# Nanobody substitutions against 2-C-methyl-D-erythritol 4-phosphate cytidylyltransferase

The target was 2-C-methyl-D-erythritol 4-phosphate cytidylyltransferase from Alteromonadales.

Target sequence: MKQVKIAAIVPAAGVGSRMQSALPKQYIKINQQTVLEHTLNKLLSVAAIEHIMVAISPDDMWFGELGINDEKITCTEGGAQRANTVLNALTLLKDQGVDWVLVHDAARPLVHSSDIELLIDRCLSSQTGGILASKVKDTIKQGGQFIEATVPRDALWQALTPQMFQVDLLFHALTNALNAGFIVTDEASAMEHAQHPVMLIAGRSDNIKITTPEDLILAEFYLSTTRSLETQ

Starting nanobody sequence: QWQLVESGGGLVQAGGSLRLSCTASGFLVSEKPMGWYRQTAGNEREWVAFILRDGSTHYADSVKGRFTISRDNAKNTVYLQMNSLKPEDTAVYYCATRPWEGLKVSLYWGQGTPVTVSS

Folding the sequences together gives this model.
Amino acid sequence: MKQVKIAAIVPAAGVGSRMQSALPKQYIKINQQTVLEHTLNKLLSVAAIEHIMVAISPDDMWFGELGINDEKITCTEGGAQRANTVLNALTLLKDQGVDWVLVHDAARPLVHSSDIELLIDRCLSSQTGGILASKVKDTIKQGGQFIEATVPRDALWQALTPQMFQVDLLFHALTNALNAGFIVTDEASAMEHAQHPVMLIAGRSDNIKITTPEDLILAEFYLSTTRSLETQ
Amino acid sequence: QWQLVESGGGLVQAGGSLRLSCTASGFLVSEKPMGWYRQTAGNEREWVAFILRDGSTHYADSVKGRFTISRDNAKNTVYLQMNSLKPEDTAVYYCATRPWEGLKVSLYWGQGTPVTVSS
Repeated sequence: MKQVKIAAIVPAAGVGSRMQSALPKQYIKINQQTVLEHTLNKLLSVAAIEHIMVAISPDDMWFGELGINDEKITCTEGGAQRANTVLNALTLLKDQGVDWVLVHDAARPLVHSSDIELLIDRCLSSQTGGILASKVKDTIKQGGQFIEATVPRDALWQALTPQMFQVDLLFHALTNALNAGFIVTDEASAMEHAQHPVMLIAGRSDNIKITTPEDLILAEFYLSTTRSLETQ
Repeated sequence: QWQLVESGGGLVQAGGSLRLSCTASGFLVSEKPMGWYRQTAGNEREWVAFILRDGSTHYADSVKGRFTISRDNAKNTVYLQMNSLKPEDTAVYYCATRPWEGLKVSLYWGQGTPVTVSS
């Protein structure tokens, strides 16, 4: 009878180790809103997500200036690594009786709500974790200074976010990964290390992570196109 | 009861210097990230300089090399040394910190100290 409780975690504790910029990339503005605000708006548009927990650096001086008043949004203190940051949030979500969590990159403002809804539907119906992903389109080369090999791409996917898992399973997977010294690059890798099945859910390839100035230009184009259609 | 009191603002000629002070009560400046913001009439508040708990500093591009943020933990005070001032530095300067209240982060800032840079 009781509906499943679903929350989101947005790790946003990076304060700009990607250098040269005085401003962490999630706080760069596109169309008068920060990348982070755009990302949060996409998650807020999904009714199934009851709660959004944003994990920020203890030294973050920018988040409070955004003036976010939404009842669904709360903050937690980030840790030394992504895994610690997500674990801090999971601890609070476990205490709140949350069943499933989506972990979504702060720098992915372009995700479509329909992709998020598909991910949720697939994970709940199968009772199995999953991630948004897109099939690799380009030929992939393995090597260093010189090409070592062409990697067969027919079974290769680029991992995207959100990534959705049962709270208890992800909590234990991340805890075990940290104790074993395994470096977690995404939440799926911790689940794989714990030998849990993880589904690949095909999502849009324009769900890019903003990492370079060129990505900002592309994100601005996509956000302007969506805004024009909504105004129409 | 947290309080931030800014002082040291005033009128100065272009090329001159000012030192702003921000004295905190109710908390220790060593235990919070601290910063300076400024606001010109009719515009959004913009960040100027931050000093983090470990003492590292960050500056907006417009002030880098001219402004220096520092802190004196014994006096519970944060300073902004402003050198080579320009007319565009004219603003009300605010000292600020970001307290945690449960699961919410908020802005706490003082009343401000006005700075006018004449040409």

All structures and outcomes described here are computed predictions, unverified by measurement.

## Arg98Tyr

The first design replaced Arg98 in the binder's CDR3, which rested against target Met61, with tyrosine. Seemingly, its predicted affinity was about the same as that of the starting sequence, which remained the parent. Tyr98 touched target Met61 and Gly64 and hydrogen-bonded to the backbones of Met61 and Glu65, without evident benefit.

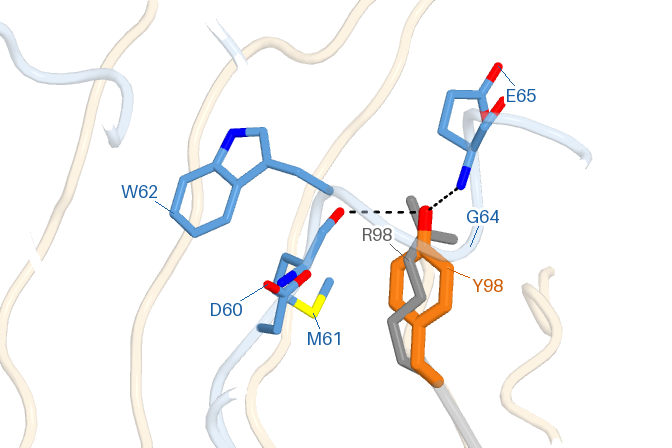
Arg98Tyr near target Met61, Gly64 and Glu65, with the old side chain gray, the new one orange and target residues blue. Throughout, dashed lines are the polar contacts of just the one model drawn; the description keeps to bonds found in a majority of the models.

## Pro33Val

Pro33 in CDR1, which lay against target Asp59 and Met61, became valine. The short version for Pro33Val: likely much worse binding. The binder could no longer be placed reliably. Proline's compact ring and restricted backbone may have helped CDR1 fit this target loop.

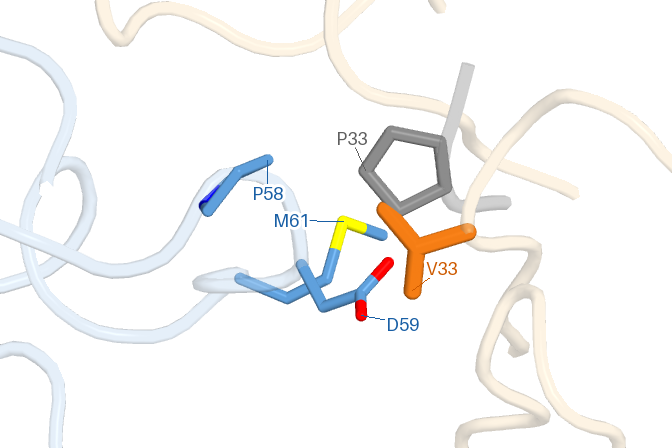
Pro33Val beside target Pro58, Asp59 and Met61.

## Arg53Asp/Ala96Met

Arg53Asp altered a CDR2 residue that touched target Pro58 and held Asp59 by a salt bridge and a backbone hydrogen bond. Ala96Met enlarged a CDR3 residue that grazed target Met61. Bottom line on the pair: much poorer predicted binding, with no dependable model of the complex. Repulsion from target Asp59 was a plausible cause, although crowding by the methionine could also have contributed.

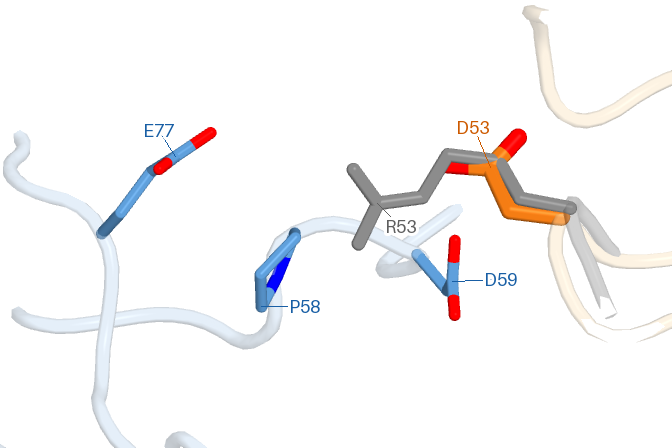
Arg53Asp with target Pro58, Asp59 and Glu77.

## His58Leu

His58 in CDR2, which had no persistent target contact, became leucine. This variant's predicted affinity was much higher, and it became the parent sequence. Leu58 packed against target Trp62, suggesting that a nonpolar side chain suited the indole ring. Contacts also shifted in CDR3: Val105 gained target Phe63 and Gly64, and Leu107 gained Met61, while Trp100 left target Cys75 and Leu103 left Thr74 and Cys75.

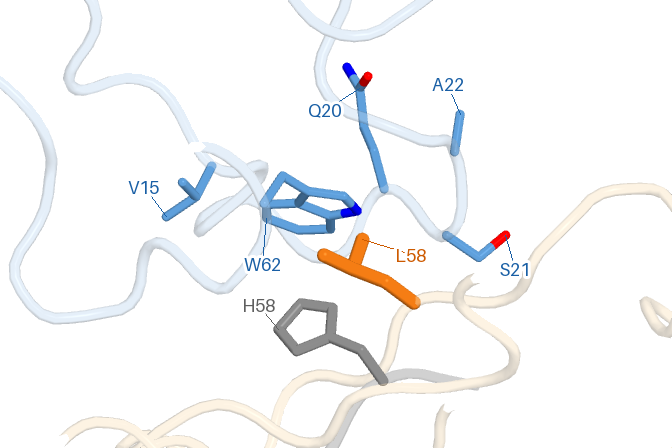
His58Leu near target Gln20, Ala22 and Trp62.

## Leu58Gln

Glutamine replaced the binder's Leu58, the partner of target Trp62. In short, binding was likely much worse. Gln58 still touched Trp62, so contact alone seemed insufficient. A polar amide probably paid more to shed its water beside the ring than leucine did.

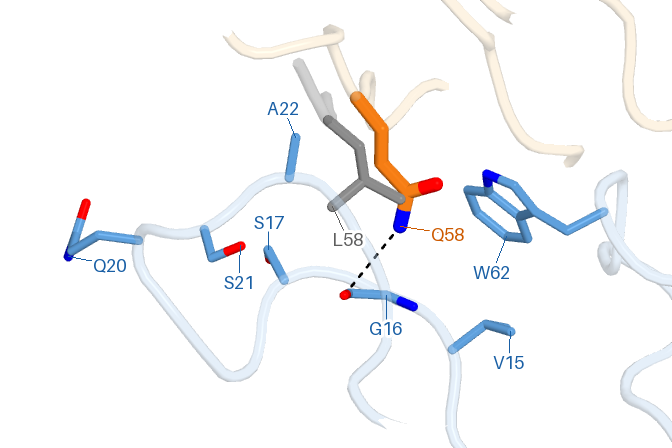
Leu58Gln near target Gln20, Ser21, Ala22 and Trp62.

## Leu52Trp/Asp54Thr

In CDR2, tryptophan replaced Leu52, which lay on target Asp59, and threonine replaced Asp54, which brushed target Ser17. The bottom line was much poorer predicted binding. Trp52 kept Asp59 and reached target Trp62, while Thr54 found no lasting partner. The indole may have been too bulky, but neither substitution was tested alone.

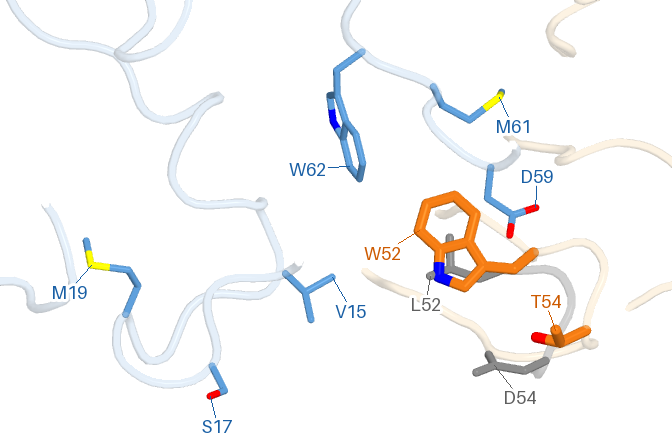
Leu52Trp/Asp54Thr with target Ser17, Asp59 and Trp62.

## Leu58Trp/Leu107Trp

Tryptophans replaced Leu58 of CDR2, against target Trp62, and Leu107 of CDR3, against target Met61 and Glu65. Modelled affinity appeared far lower than that of the parent sequence. Trp58 spread across target Ser17, Ala22, Leu23, Pro24 and Trp62, and Trp107 touched Met61 and Gly64, while framework Trp109 lost target Glu65. One or both large rings may have disturbed the fit despite the broader contact.

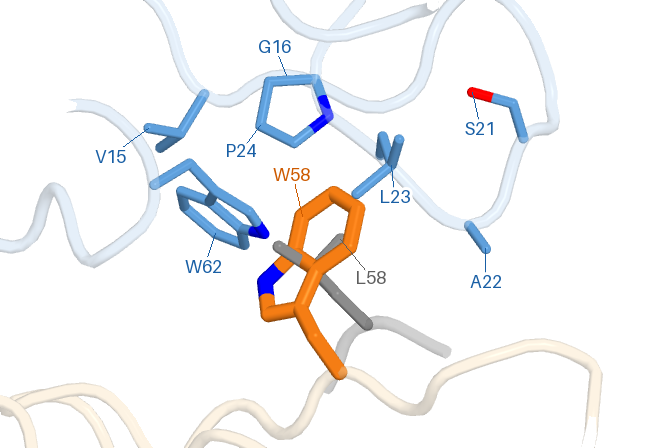
Leu58Trp among target Ala22, Leu23, Pro24 and Trp62.

## Pro33Gly/Ala96Gly

Glycines replaced Pro33 of CDR1, which met target Asp59 and Met61, and Ala96 of CDR3, which scarcely reached Met61. The short version: likely much worse binding. No trustworthy binding orientation emerged. Lost packing and a looser backbone were reasonable explanations, though the two positions' effects could not be separated.

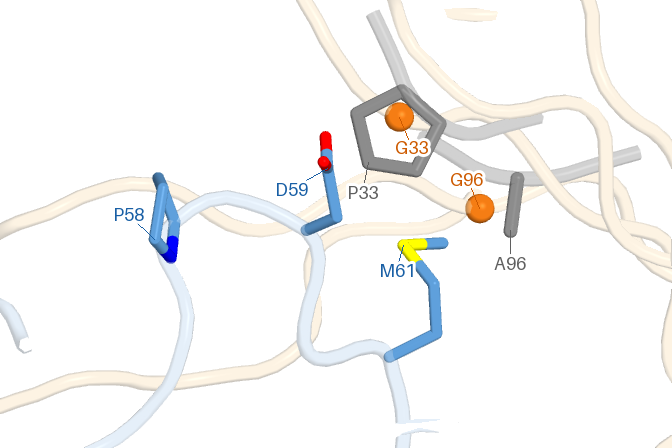
Pro33Gly/Ala96Gly beside target Pro58, Asp59 and Met61.

## Val105Met

Val105 of CDR3, in contact with target Phe63, Gly64 and Cys75, became methionine. Bottom line on Val105Met: predicted binding was essentially unaffected, and valine was kept. Met105 touched target Ile56 and Cys75, and binder Leu103 regained its backbone hydrogen bond with Cys75. The site apparently accepted either hydrophobic shape.

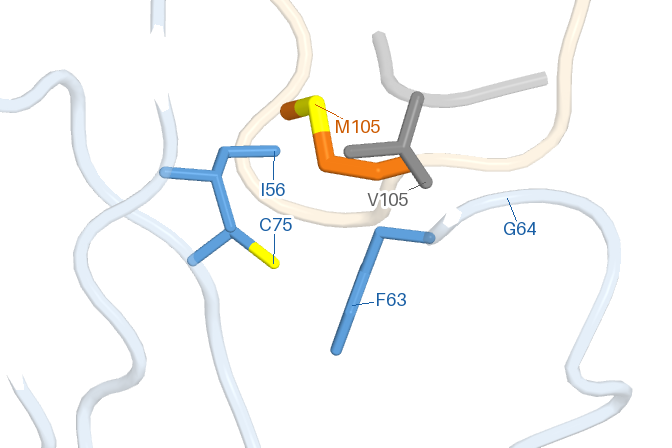
Val105Met with target Ile56, Phe63, Gly64 and Cys75.

## Thr57His/Thr97Ile

Thr57His in CDR2 and Thr97Ile in CDR3 changed residues that only skimmed target Gln20 and Met61, respectively. The variant's computed affinity was lower than the parent's. His57 made no consistent contact, Ile97 remained marginal, and binder Val105 lost target Gly64. These small changes did not clearly explain the decline.

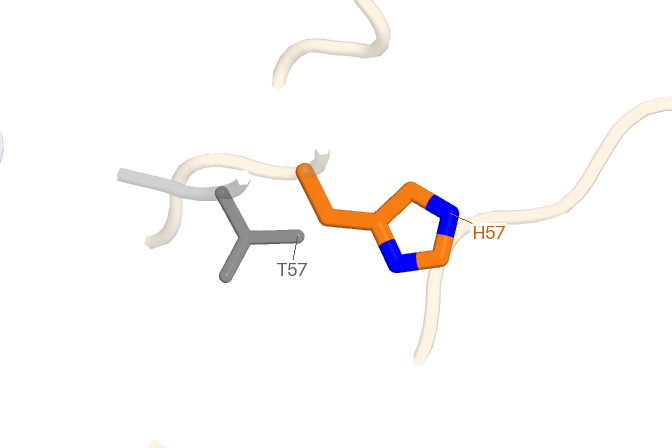
Thr57His, with no target residue close enough to be drawn.

## Arg53His/Arg98Tyr

Histidine replaced CDR2 Arg53, the salt-bridge partner of target Asp59. Tyrosine replaced CDR3 Arg98, which in this parent hydrogen-bonded to the backbones of target Ser57 and Asp60. In brief, binding was likely much worse. His53 hydrogen-bonded to Asp59 but lost the salt bridge and the contact with target Pro58, while Tyr98 moved to target Met61 and Gly64. Because Arg98Tyr alone had been neutral, albeit in the starting sequence, the loss of Arg53 was the likelier cause.

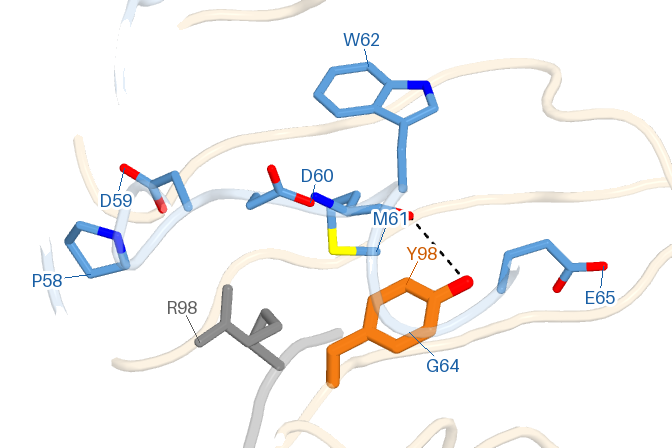
Arg98Tyr near target Asp60, Met61 and Gly64.

## Phe50Tyr/Asp54Tyr

Two CDR2 residues became tyrosine: Phe50, seated on target Met61 and Trp62, and Asp54, lightly touching target Ser17. The upshot was much poorer predicted binding. Tyr50 kept both contacts and hydrogen-bonded to the Met61 backbone, while Tyr54 had no stable partner. Framework Trp47 and Trp109 lost target Trp62 and Glu65, respectively. Accommodating the hydroxyl at position 50 may have upset nearby packing, but Asp54Tyr could equally have mattered.

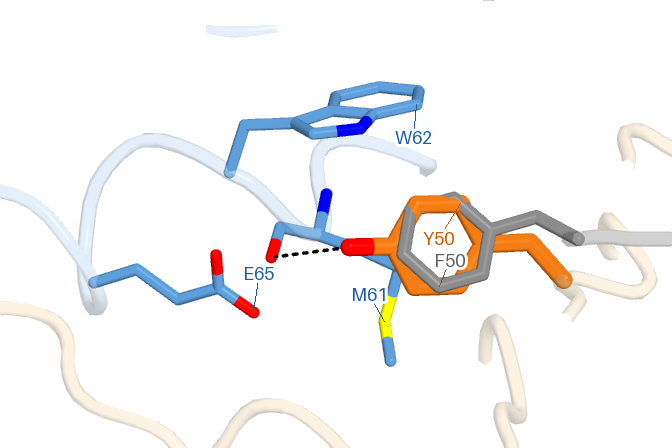
Phe50Tyr beside target Met61, Trp62 and Glu65.

## Pro99Arg/Trp100Thr

Pro99 and Trp100 of CDR3, neither steadily touching the target in the parent, became arginine and threonine. Seemingly, predicted affinity was higher, and this design became the parent sequence. Neither new residue held a contact, but binder Arg98 gained target Pro58, and binder Leu103 recovered its packing on Thr74 and backbone hydrogen bond with Cys75. Binder Val105 lost target Gly64. The pair may have acted indirectly, by letting CDR3 settle against the target strand.

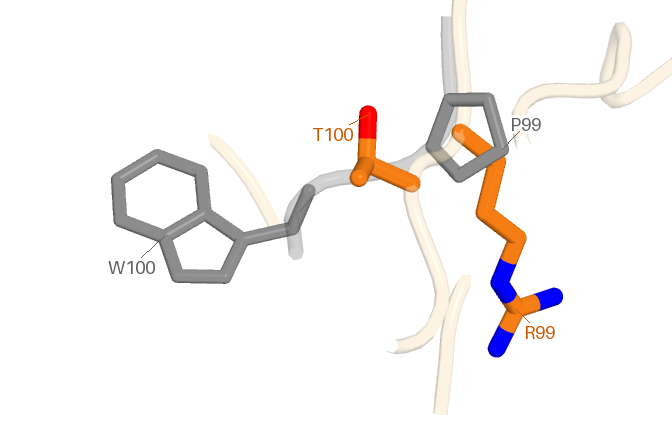
Pro99Arg/Trp100Thr, with the old binder laid onto the new pose and no target residue near enough to be drawn.

## Arg98Asn

Asparagine replaced CDR3 Arg98, which now touched target Ile56 and Pro58, hydrogen-bonded to the Ser57 backbone and formed a salt bridge with Glu77. The short version for Arg98Asn: likely little change, so arginine stayed. Asn98 hydrogen-bonded to the backbones of target Pro58 and Asp60, perhaps compensating for the lost interactions.

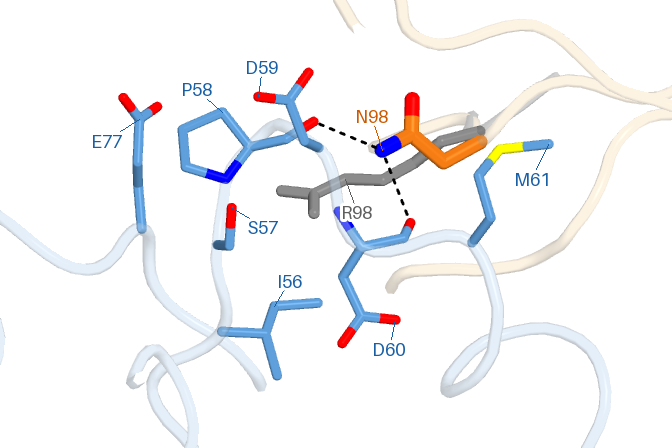
Arg98Asn with target Ile56, Ser57, Pro58, Asp60 and Glu77.

## Leu52Tyr

Leu52 of CDR2, resting on target Asp59, became tyrosine. Bottom line on Leu52Tyr: poorer predicted binding. Tyr52 still touched Asp59 and gained no partner. Together with the earlier tryptophan design, this suggested that aromatic bulk fitted poorly here.

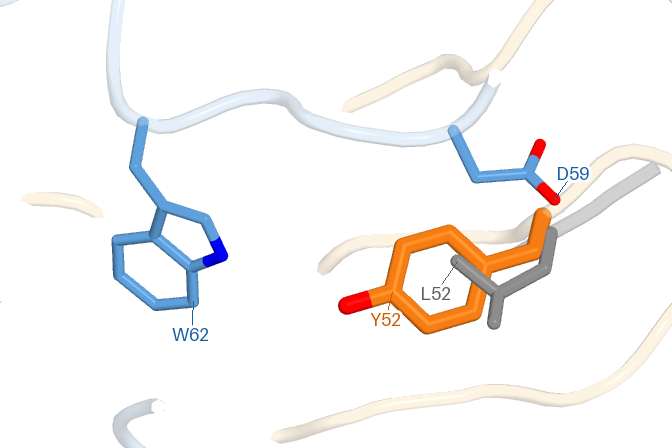
Leu52Tyr near target Asp59 and Trp62.

## Leu58Ser

Serine replaced CDR2 Leu58, which leaned on target Trp62. The variant's expected affinity was lower than that of the parent sequence. Ser58 only grazed target Ala22 and Trp62, and was probably too short and polar to reproduce leucine's packing.

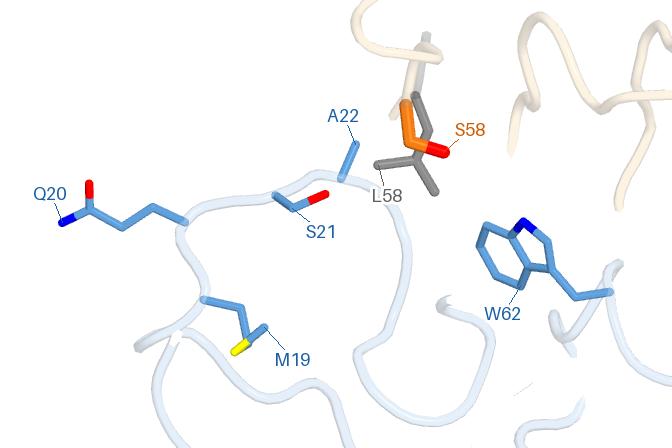
Leu58Ser near target Ala22 and Trp62.

## Leu103Tyr

Tyrosine replaced CDR3 Leu103, which touched target Thr74 and shared a backbone hydrogen bond with Cys75. In short, binding was likely unchanged, and leucine was retained. Tyr103 preserved both interactions, consistent with a contact that depended more on the main chain than on the side chain.

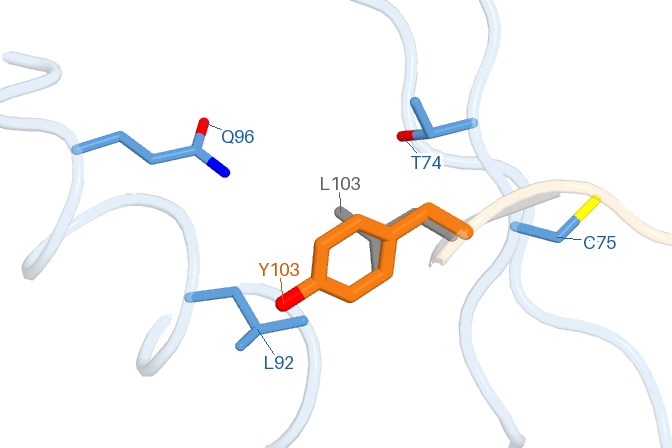
Leu103Tyr with target Thr74, Cys75, Leu92 and Gln96.

## His58Leu/Pro99Arg/Trp100Thr and the target's preferences

The highest-ranked design carried His58Leu/Pro99Arg/Trp100Thr and was predicted to bind much better than the starting nanobody, with a confidently modelled interface.

Final sequence: QWQLVESGGGLVQAGGSLRLSCTASGFLVSEKPMGWYRQTAGNEREWVAFILRDGSTLYADSVKGRFTISRDNAKNTVYLQMNSLKPEDTAVYYCATRRTEGLKVSLYWGQGTPVTVSS

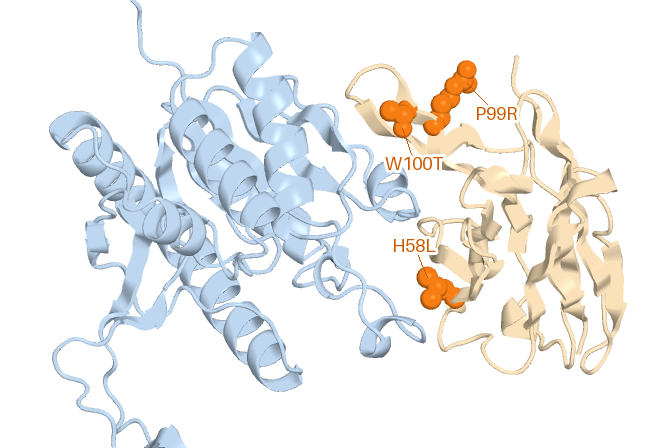
The whole final complex, with the target pale blue, the binder pale orange and side chains differing from the start as orange spheres.

The predictions favored a binder fitted closely around target Asp59, Met61 and Trp62. The clearest preference was for a medium-sized aliphatic residue against Trp62: leucine at binder position 58 outranked histidine, glutamine and serine in single substitutions. Proline was likewise preferred at 33 and leucine at 52. Paired substitutions suggested, less directly, keeping positively charged Arg53 opposite target Asp59 and nonpolar Phe50 on Met61 and Trp62. Framework Tyr37, Glu44, Trp47 and Trp109 also contacted the target but were never varied.

CDR3 was more permissive in the predictions. Position 98 accepted different hydrogen-bonding side chains, 103 took leucine or tyrosine while its backbone paired with target Cys75, and 105 took valine or methionine. Arg99 and Thr100 were favored together despite lacking steady target contacts.

The predictions argued against polar residues at binder position 58 and, with less certainty where substitutions were paired, against removing the positive charge at 53 or placing large aromatics at 52, 58 and 107. Extra contacts alone did not ensure better predicted binding, which seemed to depend more on matching each site's size and polarity.